The target is an XRE family transcriptional regulator from Pseudomonadota: MRIDARYLKQLRRYRGLSQERLSDGCIDAGHYVSLSSIKRAEAGKCILYRTAGNLARYFNISVESLMGKDD

The starting binder is a nanobody, numbered sequentially along its chain: QVQLQESGGGLVQAGGSLTLSCAVSGLDSRILFLGWFRQAPGKEREFVAAIHILRGSTYYTDSVKGRFTISRDNAKNTVFLQMNSLKPEDTAVYYCAALSSGKISSSVKASEVDYWGQGTQVTVSS

Co-folded model of the target and the binder:
């Protein structure tokens, strides 16, 4: 699936996180997301539904919001 | 700490207009929405409007669509509610609100709000 790459970058930067620190934060919170998955997502490439779900849980937002749907 | 301070409330005749302001300080990076709720006498706080801090998208409860406009001045960290065509049923205490939830709908509940302002009274006379 594809998520809104610009929105993901905004969410990450709003928290002051590098891509690596975002991956570390997700893993530490129990929501596994690899650094390579974050790089793919911010490049506009497809990622697994599970990965998108874990990103959404980390940010406390819906998957729909992360896809650029209405909040 | 996030602090919200409302201003602009008052008494206005039906059909009139009023602009509410909310000065925001100490914004927490987990907060994604700023908005307005209102509480009429004997009723629960109800959602009025919200704006997404990063994307700028706006959301309104059905009863205020076309009459109220929410906006934000990023430079001054201020949120506004322009209220036009006011009706007596708009009479309420209006609260500025901050939310960390990434999902907003016309049925946002007060329990989802992380920070509240002190409220400003709006009274619409017929």
């Amino acid at each position: 699936m594809r998520i809104d790459a610009r929105y993901l970058k905004q969410l990450r930067r709003y928290r002051g996180l590098s891509q690596e620190r975002l991956s570390d934060g997700c893993i530490d919170a129990g929501h596994y997301v690899s650094l390579s998955s974050i790089k793919r997502a911010e490049a506009g490439k497809c990622i697994l539904y599970r990965t998108a779900g874990n990103l959404a849980r980390y940010f406390n937002i819906s998957v729909e919001s992360l896809m650029g749907k209405d909040d | 700490q996030v602090q919200l301070q409302e201003s602009g409330g008052g008494l206005v005749q039906a059909g009139g207009s009023l602009t509410l302001s909310c000065a925001v300080s100490g914004l927490d990076s987990r907060i994604l929405f700023l908005g307005w709720f209102r509480q009429a006498p004997g009723k629960e706080r109800e959602f009025v409007a919200a704006i997404h801090i990063l994307r700028g998208s706006t959301y309104y409860t059905d009863s205020v669509k076309g009459r109220f406009t929410i906006s934000r001045d990023n430079a001054k960290n201020t949120v506004f509610l322009q209220m036009n065509s006011l009706k007596p049923e708009d009479t309420a205490v209006y609260y500025c609100a901050a939310l960390s939830s990434g999902k907003i709908s016309s049925s946002v509940k007060a329990s989802e709000v992380d920070y509240w302002g002190q409220g400003t009274q709006v009274t619409v006379s017929s």

The target site comprises helical residues Y7, Q10, L11, Y14, R15, F59 and S65, and loop residues D4, N60, I61, S62, G68, K69, D70 and D71. The binder approaches it with all three CDR loops. All structures and binding changes here come from computation, with nothing measured at the bench. Each mutant is compared with the parent sequence, meaning the best design so far, and replacements are always in the binder.

What does H52->N do in CDR2, where histidine lies against target Y7 and hydrogen-bonds to it?

Prediction: Binding is much stronger, and this mutant becomes the parent sequence. N52 hydrogen-bonds to target Y7 and D71, while binder L54 gains contact with Y7. The smaller amide may let the loop settle closer.

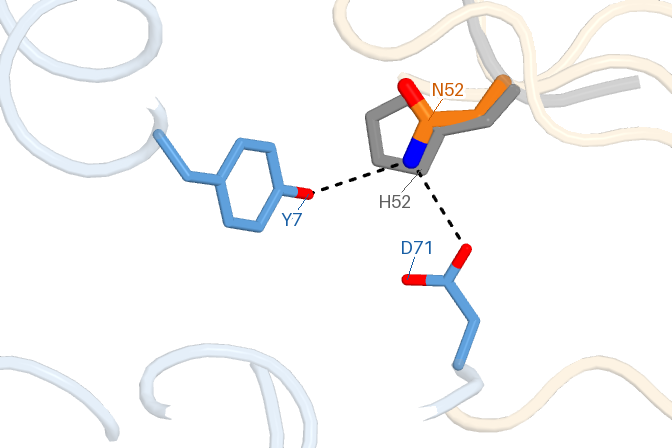
H52->N beside target Y7 and D71, with the old side chain gray, the new one orange and target residues blue. Here and below, any dashes link polar atoms that lie close in one sampled model; some don't hold up in repeat predictions, and the text doesn't count them.

What about R55->Q + K103->E? In CDR2, R55 rests on target Y7, bonds to the K69 backbone and forms a salt bridge with D71, which K103 of CDR3 only grazes.

Prediction: The pair is expected to reduce affinity sharply, and no reliable complex emerges. Losing positive charge and adding negative charge near an acidic tail is a plausible cause, though either replacement could dominate.

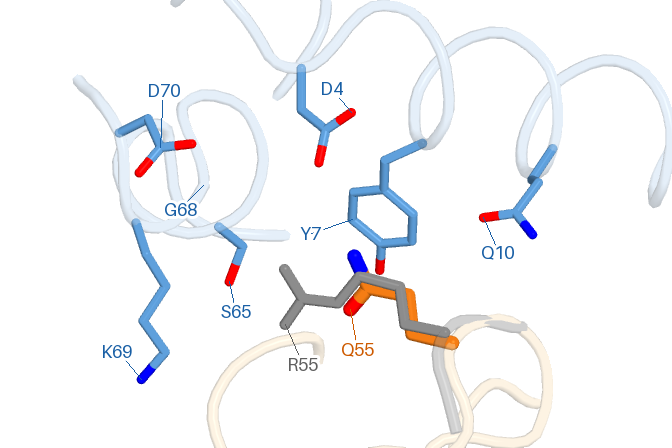
R55->Q with target D4, Y7, Q10, S65, G68, K69 and D70.

How does I53->D + S101->H fare, given that I53 of CDR2 leans on target Y14 and S101 of CDR3 brushes N60?

Prediction: Binding is far weaker, and the binder's placement is uncertain. Aspartate probably suits an aromatic ring poorly, but the histidine may share responsibility.

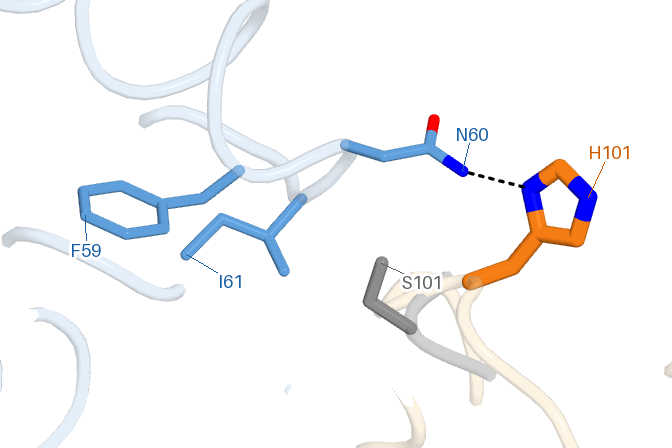
S101->H near target F59, N60 and I61.

What follows from L27->R in CDR1, where leucine has only marginal contact with target Y14?

Prediction: Binding is essentially unchanged, and the parent sequence stays. R27 bonds to the backbone of target Y14 and binder S57 to target D71, but binder D28 loses its bond to Y14. These shifts may cancel.

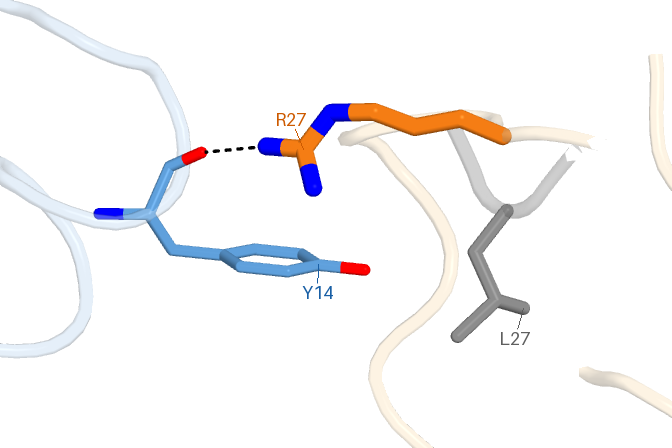
L27->R beside target Y14.

Consider N52->F + L54->I in CDR2. N52 bonds to target Y7 and D71, while L54 nestles among Y7, Q10, L11 and Y14 and makes a backbone hydrogen bond to Q10. What happens?

Prediction: The pair is predicted to diminish binding greatly, leaving no dependable pose. Phenylalanine cannot make the amide's hydrogen bonds, and isoleucine branches closer to the backbone than leucine. Either could spoil the fit.

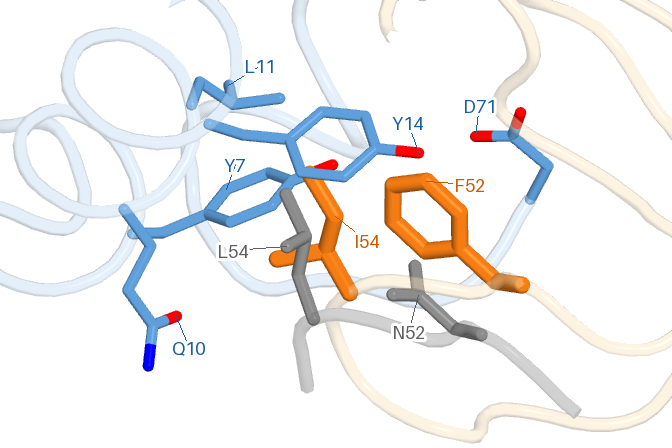
N52->F + L54->I with target Y7, Q10, L11, Y14 and D71.

And L54->H alone, at that same spot among target Y7, Q10, L11 and Y14?

Prediction: Binding is again much weaker, with no trustworthy arrangement of the chains. This largely hydrophobic patch seems to prefer leucine to a polar ring.

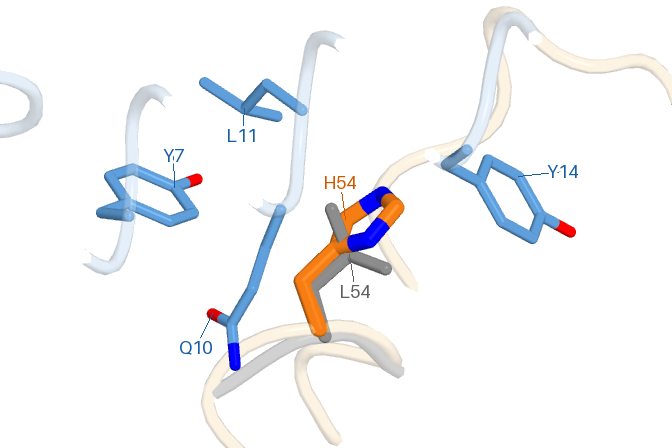
L54->H among target Y7, Q10, L11 and Y14.

What does S101->A + K103->L do in CDR3, where the old residues skim target N60 and D71, respectively?

Prediction: A large drop in affinity is expected. A101 still skims N60, and L103 lies against D71. Binder R55 gains a salt bridge to target D4 but loses its bond to the K69 backbone. Leucine is a poor partner for a carboxylate, although the replacements are not tested separately.

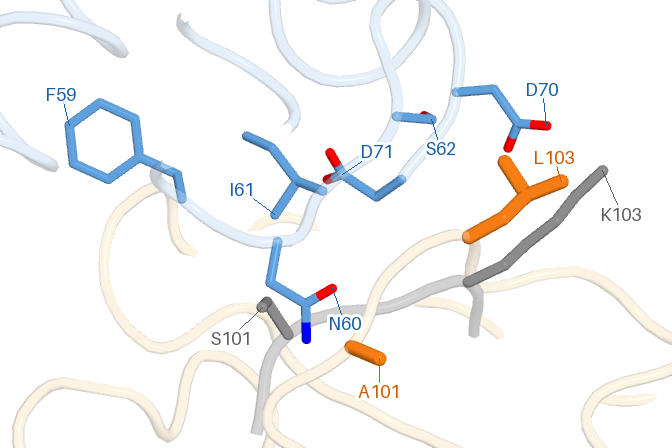
S101->A + K103->L with target F59, N60, I61, S62, D70 and D71.

What is the effect of S29->W in CDR1, where serine sits against target Y14 and R15?

Prediction: Binding is weaker. Tryptophan touches the same residues, but binder F33 and N52 lose their contacts with target D71, and R55 its bond to K69. The bulk may shift the whole binder.

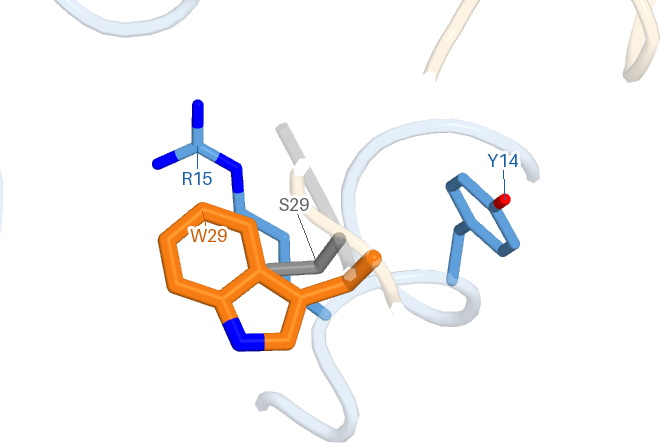
S29->W beside target Y14 and R15.

How about L32->K + G102->H? L32 of CDR1 contacts target L11, and G102 of CDR3 hydrogen-bonds to N60, backbone to backbone.

Prediction: This mutant is expected to reduce affinity severely and cannot be placed with confidence. Charge against a leucine and crowding at a close backbone contact are both possible causes.

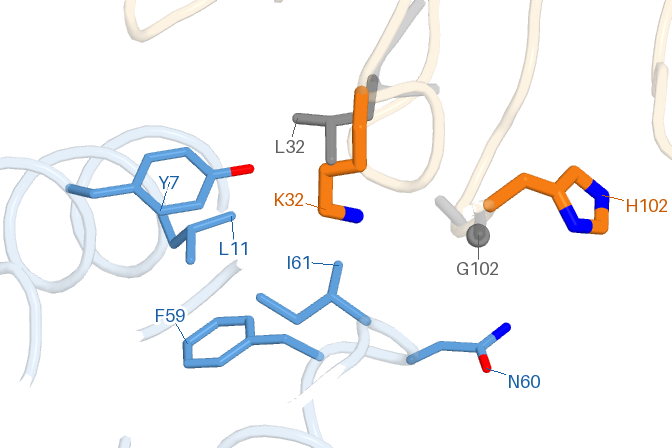
L32->K + G102->H with target Y7, L11, F59, N60 and I61.

What comes of D28->N + S29->G in CDR1, where D28 makes a backbone hydrogen bond to target Y14 and S29 meets Y14 and R15?

Prediction: The pair is expected to enhance affinity and is carried forward. N28 only brushes Y14, while G29 makes a backbone hydrogen bond to R15. Binder S57 bonds to target D71, though binder R30 comes near the like charge of R15. Glycine may let the loop bend more favorably, but neither replacement can be credited alone.

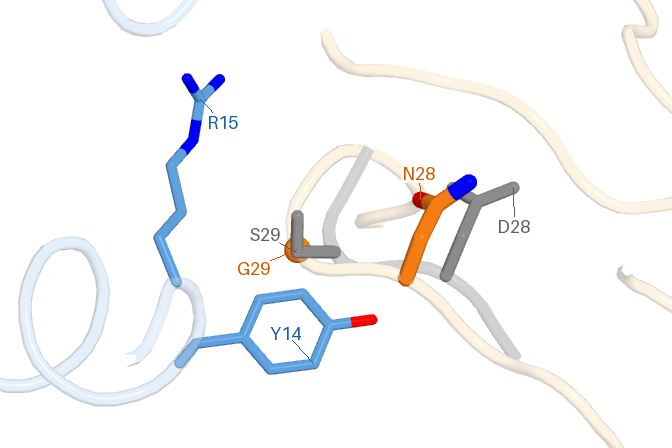
D28->N + S29->G beside target Y14 and R15.

What if G29->D follows, at the position whose backbone now bonds to target R15?

Prediction: Binding is far weaker, despite the opposite charges. D29 contacts R15 without a salt bridge, the backbone bond disappears, and binder R55 lets go of target K69. Together with the tryptophan result, this suggests that the position needs a very small residue.

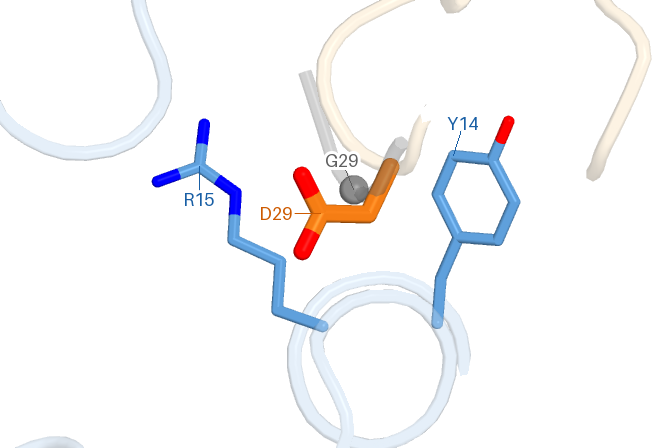
G29->D near target Y14 and R15.

How does L32->F behave in CDR1, where leucine rests against target L11 and Y14?

Prediction: It is predicted to diminish binding markedly. F32 keeps L11 but trades Y14 for F59 and I61. Binder R55 bonds to target S65 and K103 reaches I61, while N52 loses its bond to Y7. The larger ring may rearrange the interface, so new contacts need not mean a better fit.

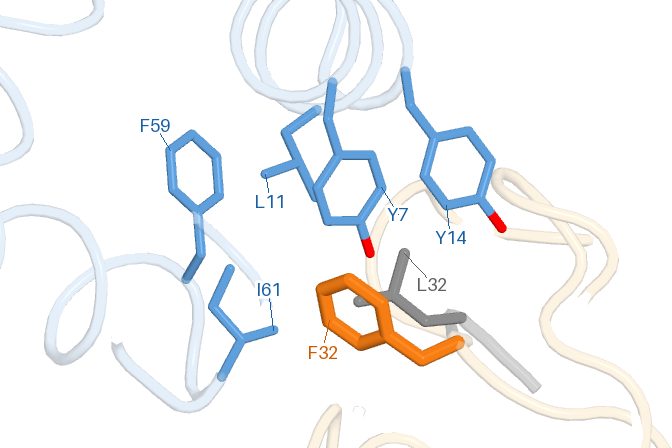
L32->F with target Y7, L11, Y14, F59 and I61.

What does S101->A + K103->L do in the current parent sequence, where the old residues still just reach target N60 and D71?

Prediction: Binding is weaker here too, though by less. A101 settles against N60, and L103 finds no lasting partner. Binder F33 and N52 lose target D71, and R55 loses K69, suggesting a looser hold on the target's tail.

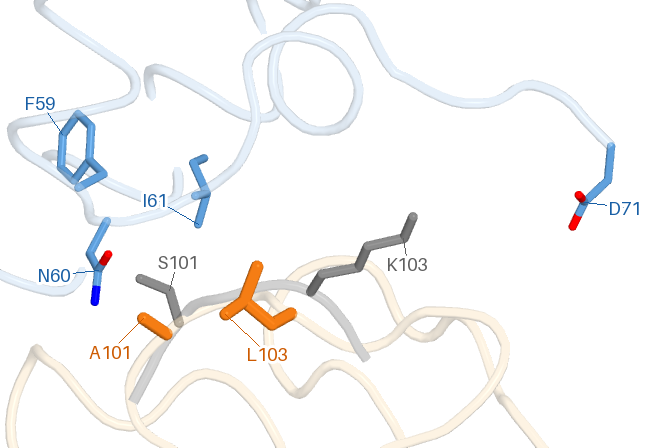
S101->A + K103->L with target F59, N60, I61 and D71.

What about F33->N in CDR1, where the ring lies against target D71?

Prediction: Binding is stronger, and this mutant becomes the parent sequence. N33 has no persistent target contact. Binder S57 now bonds to target D70 and K103 rests on I61, while L32 leaves L11 and N52 loses its bonds to Y7 and D71. Removing a hydrophobic ring from beside a carboxylate may help, but the contacts do not clearly explain the gain.

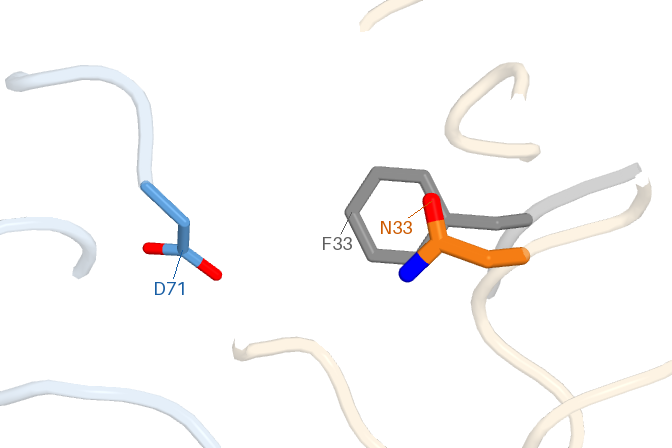
F33->N near target D71.

What does K103->T do, now that this CDR3 lysine lies along target I61?

Prediction: It is expected to reduce affinity. T103 makes only glancing contact with target I61, S62 and D71, probably because it lacks lysine's reach. The lost charge may also matter.

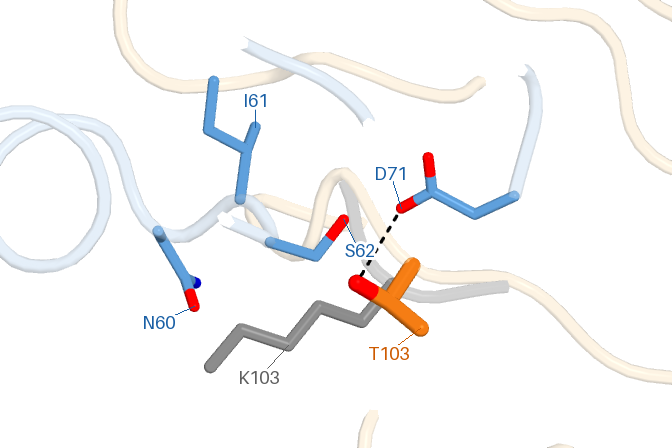
K103->T with target N60, I61, S62 and D71.

And S57->N + K103->R, where S57 of CDR2 hydrogen-bonds to target D70 and K103 contacts I61?

Prediction: Affinity stays about level, and the parent sequence is kept. N57 gives up D70 and just grazes D71, while R103 bonds to target N60 and lies against I61 and S62. A gain at one position may offset a loss at the other.

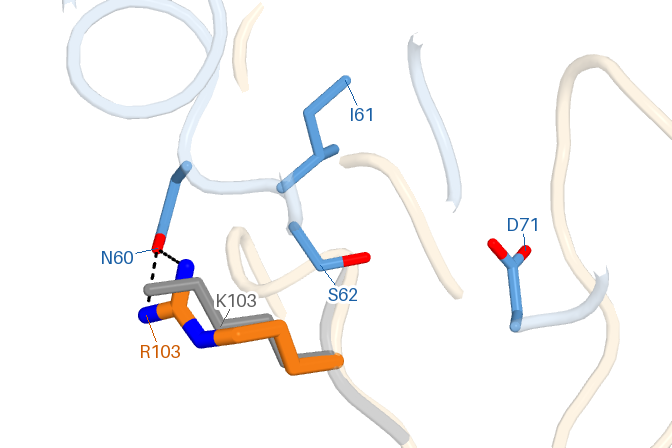
K103->R with target N60, I61, S62 and D71.

What results from G102->Q in CDR3, where glycine shares a backbone hydrogen bond with target N60?

Prediction: Binding is much weaker. Q102 bonds to target Y7 and contacts I61 and S65, but the N60 bond is gone. Binder S57 also loses target D70, and K103 loses I61. A long side chain here probably pushes the backbones apart.

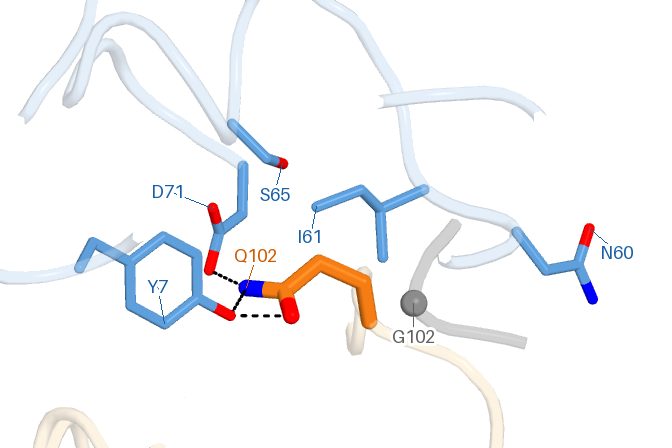
G102->Q with target Y7, N60, I61, S65 and D71.

The best design overall carries D28->N + S29->G + F33->N + H52->N. Its interface is modelled with confidence, and its predicted binding is much stronger than that of the starting binder: QVQLQESGGGLVQAGGSLTLSCAVSGLNGRILNLGWFRQAPGKEREFVAAINILRGSTYYTDSVKGRFTISRDNAKNTVFLQMNSLKPEDTAVYYCAALSSGKISSSVKASEVDYWGQGTQVTVSS

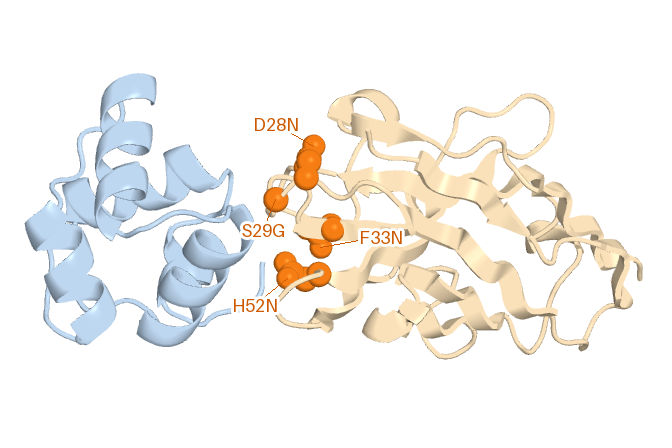
The whole final complex, with the target pale blue, the binder pale orange and side chains that differ from the start shown as orange spheres.

For this target, the predictions favor aliphatic side chains against the helix bearing Y7, Q10, L11 and Y14. Binder L54 touches that whole patch, while L32 and I53 rest on Y14 and I31 makes a backbone hydrogen bond to it. Beside them, binder R55 forms a salt bridge with target D4, contacts Y7 and G68, and bonds to the S65 backbone. Binder S57 offers a hydroxyl to target D70, G102 pairs its backbone with N60, and position 103 appears to suit a long, positive side chain against I61.

The predictions also favor asparagine over the original rings at binder positions 33 and 52, even without lasting target contacts, and glycine at 29, introduced together with N28. They argue against tryptophan or aspartate at 29, phenylalanine at 32, histidine at 54, a long side chain at 102 and a short one at 103. Charged residues at 32 or 53, and the loss of R55, also look risky, though that evidence comes only from paired replacements.